# Minibinder variants against a bacterial thioredoxin-dependent peroxiredoxin

The target is a thioredoxin-dependent peroxiredoxin from bacteria.

Target sequence: MAKEFTTPEAGQKAPMFKGTTQDGNQVKLSDYRGRKLALYFYPKDNTSGCTKQACNLRDGYRDLLDAGVAVVGVSIDDRKSHESFASRYELPFPLIADVDKKVVNAYGVYGERSLYGRKFMGTKRHTFLIDEKGIIIHVFKRPKVGDHAAEILKKFSAA

Starting binder sequence: SPYVRMVVEIILAVLEDYAPIDRDARDLLREHRDFARRVRRGGYVDEEELKRVTRSFHDRLVDILFNIRDRGGGNPDRIDDIIDMLEELQP

Folding the sequences together gives this model.
Amino acid sequence: MAKEFTTPEAGQKAPMFKGTTQDGNQVKLSDYRGRKLALYFYPKDNTSGCTKQACNLRDGYRDLLDAGVAVVGVSIDDRKSHESFASRYELPFPLIADVDKKVVNAYGVYGERSLYGRKFMGTKRHTFLIDEKGIIIHVFKRPKVGDHAAEILKKFSAA
Amino acid sequence: SPYVRMVVEIILAVLEDYAPIDRDARDLLREHRDFARRVRRGGYVDEEELKRVTRSFHDRLVDILFNIRDRGGGNPDRIDDIIDMLEELQP
């Protein structure tokens, strides 16, 4: 029986997540209670769009921290891939190695994709903005990989 | 492998979609059509060579799509979706 996963919407409680980061540390949703969180999902380490997104978030990281916004990335790549990716591009935020797909499934961002009639399983590039109480306030289903930190800050400002 | 052969066909379809509006896509399409034809006929028994050549076409296509998007060609949301899916499908 295939379990149906739906993407959470603004106004809902963020699904629990827990995972191992590139440094071997554990992070979980409850660690971010009392802080704003940008939880972003991306398809694969070291690809052009995913690198552009991560580097944009890195470059805007000071502004995000000043606004009280933590950043956590998630992909299904393993810890060693994340370690290399974060080291190469000097990423200052944790990346969850979601190899068993528990987090991507809980957030409804892993599933069947189709491109020109060919079907495959993949991770959708989504970013969830989660407030200090663990409530989703916005979902970017098409994040601007070259301007993502700025659009995150704008959304938290308007909230 | 069936996975790599699927990626070959996806690259072909994307190139056919963008060749009308981009010279580099047209040029790459000509090369890729010959390659895809050989793949369909079982002309690659060495799976590592098949994967390597497919990866070369894949990476060249992604670069072309970024260039099209950056100059304002095509629908940028659609191009970003295609890039994301191709990056997930990296052979």

All structures and binding effects described here are computed predictions, and experiments might show something different.

1. Glu87Asn changes a residue in binder helix 4. The glutamate hydrogen-bonds to target Thr47 and the backbone of Ser48 and Gly49, and forms a salt bridge with target Arg125. The variant ranks worse than the starting design, which remains the template. Asn87 only rests against Thr47, probably because a shorter, neutral side chain can neither reach the backbone nor pair with the arginine.

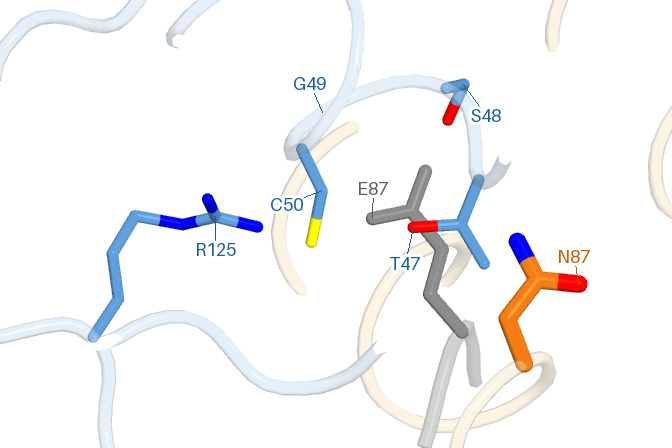
Glu87Asn, with the old side chain in gray, the new one in orange, and target Thr47, Ser48, Gly49, Cys50 and Arg125 in blue. In every panel, a dashed line is a polar contact in that particular model; the discussion ignores those that don't recur across predictions.

2. Glu88Met replaces the neighboring glutamate, which lies against target Pro43, Phe120 and Gly122. This change is expected to enhance affinity greatly, and the variant becomes the template. Methionine keeps those contacts and adds target Arg113. A flexible, nonpolar chain likely suits this largely hydrophobic patch better than a carboxylate with no charged partner.

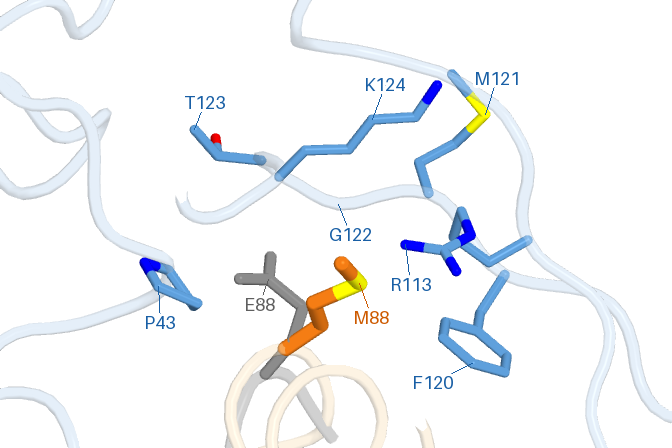
Glu88Met among target Pro43, Arg113, Phe120 and Gly122.

3. Met88Asp puts a short acid where methionine touches target Pro43, Arg113, Phe120 and Gly122. The step is predicted to impair binding, so Met88 stays. Aspartate gains a hydrogen bond to the backbone of target Thr123 but loses Arg113. The new bond apparently does not repay the cost of placing a charge against nonpolar surface.

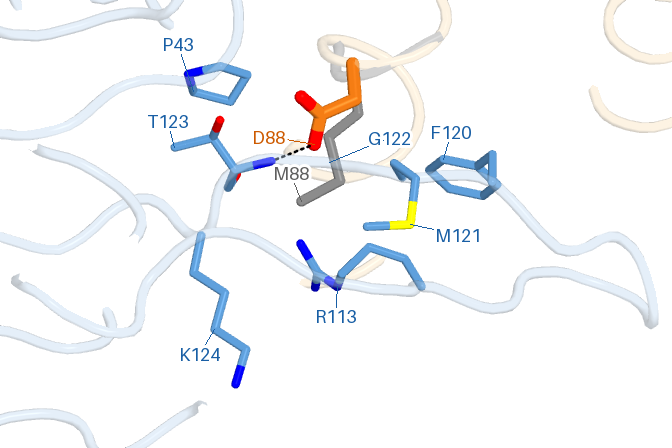
Met88Asp with target Pro43, Arg113, Phe120, Gly122 and Thr123.

4. Glu87Gln exchanges the carboxylate for an amide. In the current template, the glutamate contacts target Pro43, hydrogen-bonds to Thr47 and the backbone of Ser48, Gly49 and Cys50, and pairs with Arg125. The variant ranks far worse and is set aside. Gln87 retains only a contact with Thr47. Because the two side chains are similar in length, charge is the likely difference: target Ser48 to Cys50 begin a helix, where free backbone NH groups tend to welcome an anion.

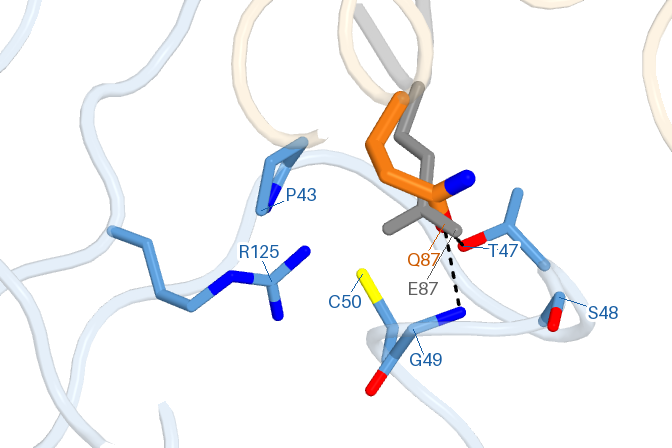
Glu87Gln beside target Pro43, Thr47, Ser48, Gly49, Cys50 and Arg125.

5. Glu87Asn, now alongside Met88, replaces the same glutamate that links target Thr47 through Cys50 with Arg125. It is predicted to diminish binding sharply relative to the template. Asparagine merely grazes target Lys44, Thr47 and Gly49, and binder Phe66 loses touch with target Val145. This suggests that the glutamate also helps seat neighboring parts of the binder.

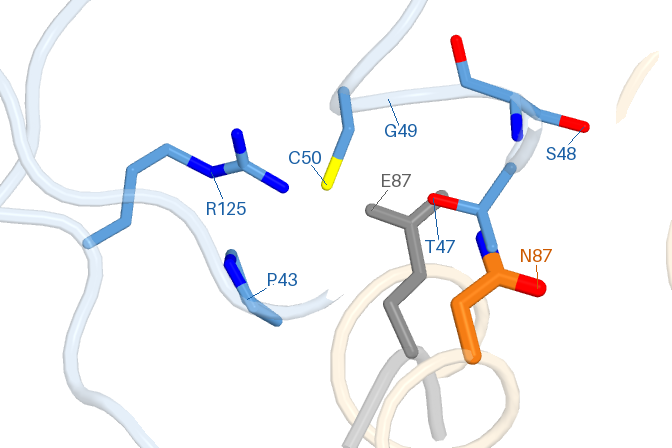
Glu87Asn near target Pro43, Thr47, Ser48, Gly49, Cys50 and Arg125.

6. Glu87Ile places a branched hydrocarbon where glutamate bonds to the start of the target helix and to target Arg125. A large reduction in affinity is expected, and Glu87 is retained. Isoleucine leans on target Lys44 and Thr47, the binder shifts, and its Phe66 parts from target Gly49 and Val145. Nonpolar contact seems unable to replace the polar network.

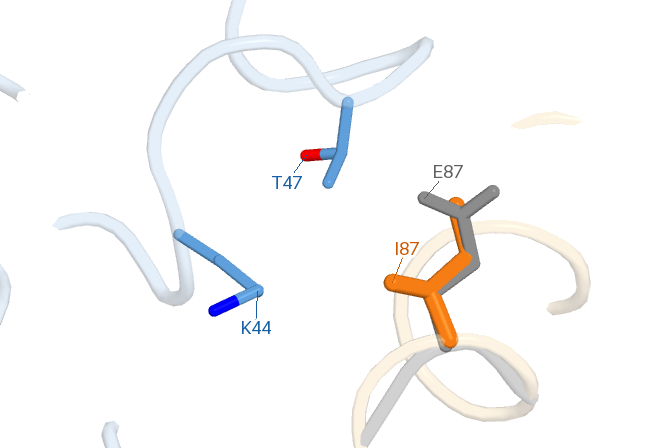
Glu87Ile with target Lys44 and Thr47, the old binder superimposed on the new pose.

7. Val14Trp enlarges a residue in binder helix 1 that sits against target Tyr116. The change is predicted to be very harmful and is not kept. Despite its size, tryptophan makes only glancing contact with Tyr116. New contacts appear elsewhere, including binder Ile10 with Tyr116 and a salt bridge from binder Asp63 to target Lys52. The contacts do not fully explain the result, though the indole may be too bulky to fit as valine does.

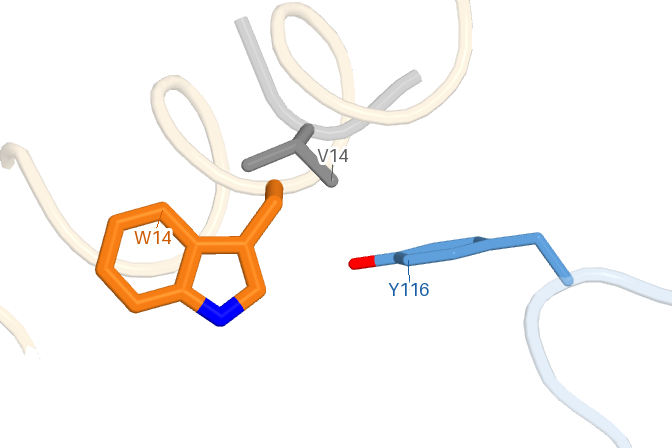
Val14Trp next to target Tyr116.

8. Ile10Val + Phe66Tyr alters two binder helices. Ile10 in helix 1 touches target Leu115 and Arg118, while Phe66 in helix 3 covers target Ser48, Gly49, Lys52 and Val145. The pair ranks worse, leaving the template as it is. Both new residues keep those partners, and tyrosine adds a hydrogen bond to the Gly49 backbone. The contacts offer no clear explanation, and neither change can be blamed alone.

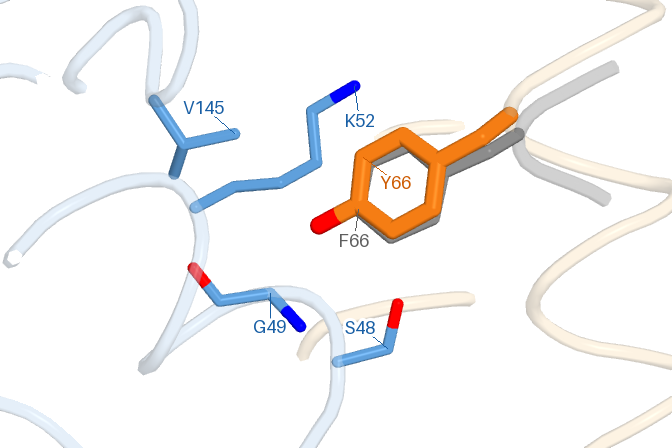
Phe66Tyr against target Ser48, Gly49, Lys52 and Val145.

9. Glu87Gln + Met88Trp changes both the glutamate bound to target Thr47 through Cys50 and Arg125, and the methionine on the patch around target Phe120. Together they are predicted to impair binding severely, and neither is adopted. Tryptophan extends to target Met121 and Thr123, hydrogen-bonding to the latter's backbone. Glutamine bonds to Thr47 and the Gly49 backbone but lacks the salt bridge. Given step 4, the lost charge could account for the outcome, so the effect of tryptophan alone remains unknown.

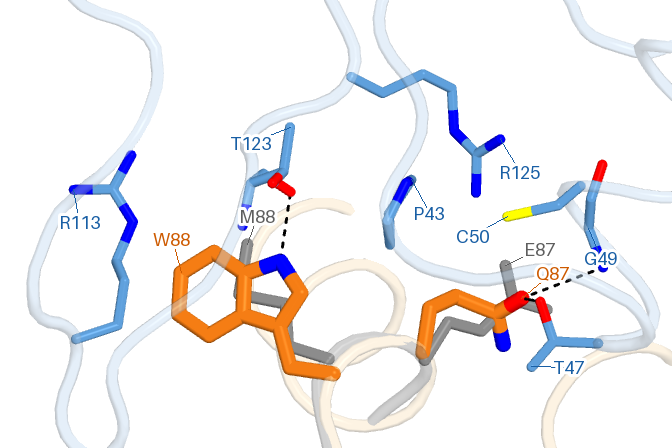
Glu87Gln + Met88Trp with target Pro43, Thr47, Gly49, Cys50, Arg113, Thr123 and Arg125.

10. Phe66Gly removes the ring that lies over target Ser48, Gly49, Lys52 and Val145. This variant ranks far worse than the template. Glycine has no lasting contact with the target, and binder Glu87 loses its packing against Gly49 and its bond to the target Cys50 backbone. The ring probably supplies surface contact while steadying the glutamate, and glycine may also weaken helix 3.

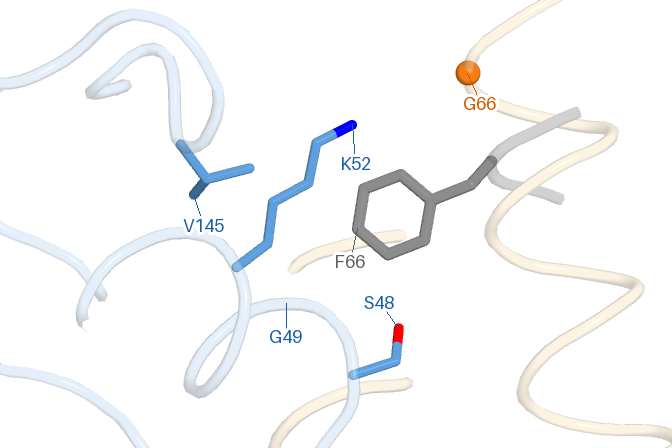
Phe66Gly opposite target Ser48, Gly49, Lys52 and Val145.

11. Phe66Lys substitutes a flexible cation for the same ring, between the start of the target helix and target Val145. It is expected to reduce affinity greatly, so Phe66 stays. Lysine makes only a hydrogen bond to target Ser48. Binder Glu87 gains a bond to Ser48 but loses those to target Thr47 and Cys50. As with glycine, lost aromatic packing and a disturbed glutamate are the likely causes.

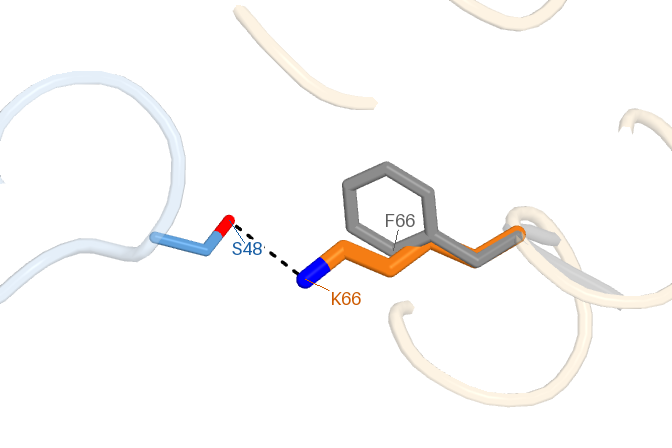
Phe66Lys and target Ser48, with the old binder overlaid on the new pose.

12. Met6Tyr + Ile82Tyr introduces two aromatic residues. Binder Met6 in helix 1 rests on target Arg118, and Ile82 in helix 4 just brushes target Leu115 and Tyr116. The combination is predicted to diminish binding and is dropped. Tyr6 hydrogen-bonds to Arg118, while Tyr82 settles against Leu115 and bonds to Tyr116. However, binder Asp17 no longer packs against Tyr116, nor binder Glu87 against target Gly49. The larger rings may displace useful contacts, although their separate effects are unresolved.

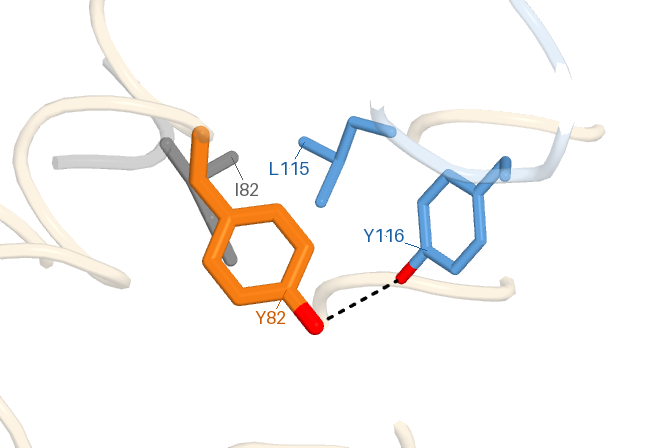
Ile82Tyr beside target Leu115 and Tyr116.

13. Val62Tyr enlarges a residue in binder helix 3 that lightly touches target Ser48. The step is predicted to be strongly harmful, and the template keeps valine. Tyrosine only skims target Gly49, binder Phe66 loses that residue, and binder Glu87 loses target Thr47. Binder Arg55 also comes close to the like charge of target Lys44. Extra bulk here plausibly pushes the binder out of position at the start of the target helix.

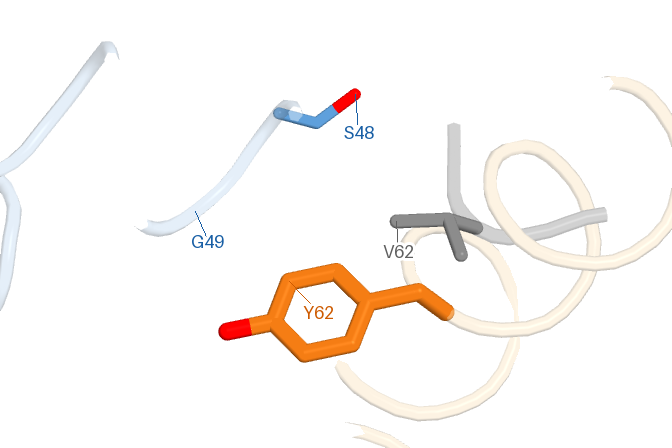
Val62Tyr near target Ser48 and Gly49.

14. Phe57Tyr + Asp80Ser changes residues in binder helices 3 and 4, neither of which contacts the target consistently. The variant ranks better, and both changes enter the template. Tyr57 still has no stable partner, and Ser80 only grazes target Arg142. Nearby, binder Asp84 gains contact with target Pro43 and Lys124 and a hydrogen bond to the backbone of target Arg125. The benefit may be indirect, through the seating of helix 4, and cannot be assigned to either change.

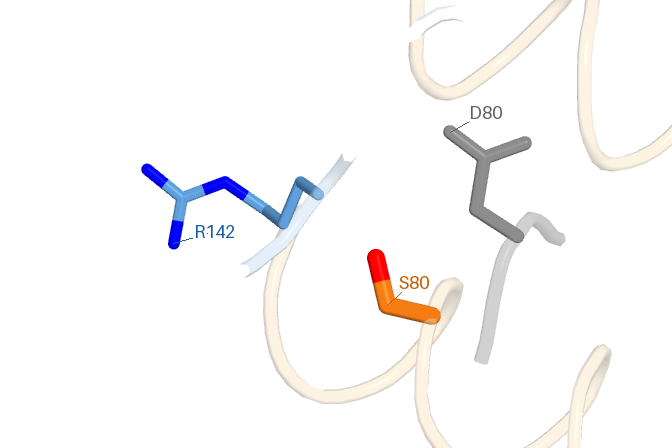
Asp80Ser with target Arg142.

15. Met85Leu alters a residue in binder helix 4 that lies along target Arg113, Ser114 and Leu115. It is predicted to boost binding and is carried forward. Leucine contacts target Leu115 and Phe120, while binder Asp81 and Asp84 gain packing against Arg113, and binder Ile82 against target Tyr116. In exchange, binder Ile10 loses Leu115, and Asp84 loses target Pro43 and Lys124. The branched side chain probably fits the hydrophobic surface more snugly.

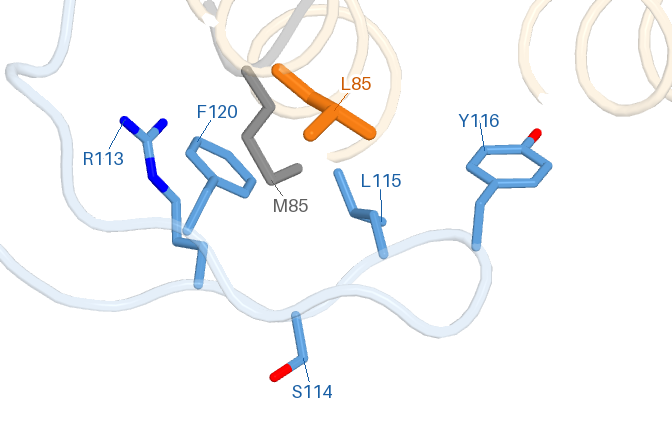
Met85Leu among target Arg113, Ser114, Leu115, Tyr116 and Phe120.

The best design overall carries Phe57Tyr + Asp80Ser + Met85Leu + Glu88Met. It ranks far better than the starting design, and its interface is predicted with confidence.

Final binder sequence: SPYVRMVVEIILAVLEDYAPIDRDARDLLREHRDFARRVRRGGYVDEEELKRVTRSYHDRLVDILFNIRDRGGGNPDRISDIIDLLEMLQP

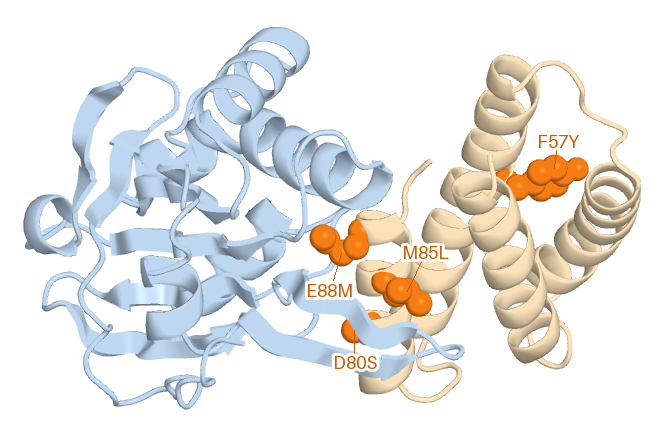
The whole final complex, with the target in pale blue, the binder in pale orange and the side chains that differ from the start as orange spheres.

The predictions most consistently favor glutamate at binder position 87, where it reaches target Thr47, the backbone at the start of the adjoining helix, and Arg125. They also favor phenylalanine at position 66, against target Gly49 and Val145, and medium-sized nonpolar residues at 85 and 88. Leu85 meets target Leu115 and Phe120. Met88 brings the largest predicted gain, although its modelled contact moves from the Phe120 patch to target Lys44 in the final design, so its exact placement is less certain.

Around this core, binder Ala13, Val14, Asp17 and Ile82 meet target Tyr116, and binder Met6 and Ile10 meet target Arg118. Binder Asp63 pairs with target Lys52, Asp77 with target Arg142, and Asp81 and Asp84 with target Arg113, though no step tests these salt bridges directly.

The predictions argue against a neutral residue at 87, an acid at 88, loss of the ring at 66, and bulky aromatics in place of the valines at 14 and 62. Added hydrogen bonds are a poor guide on their own, since several variants gain them and still rank worse.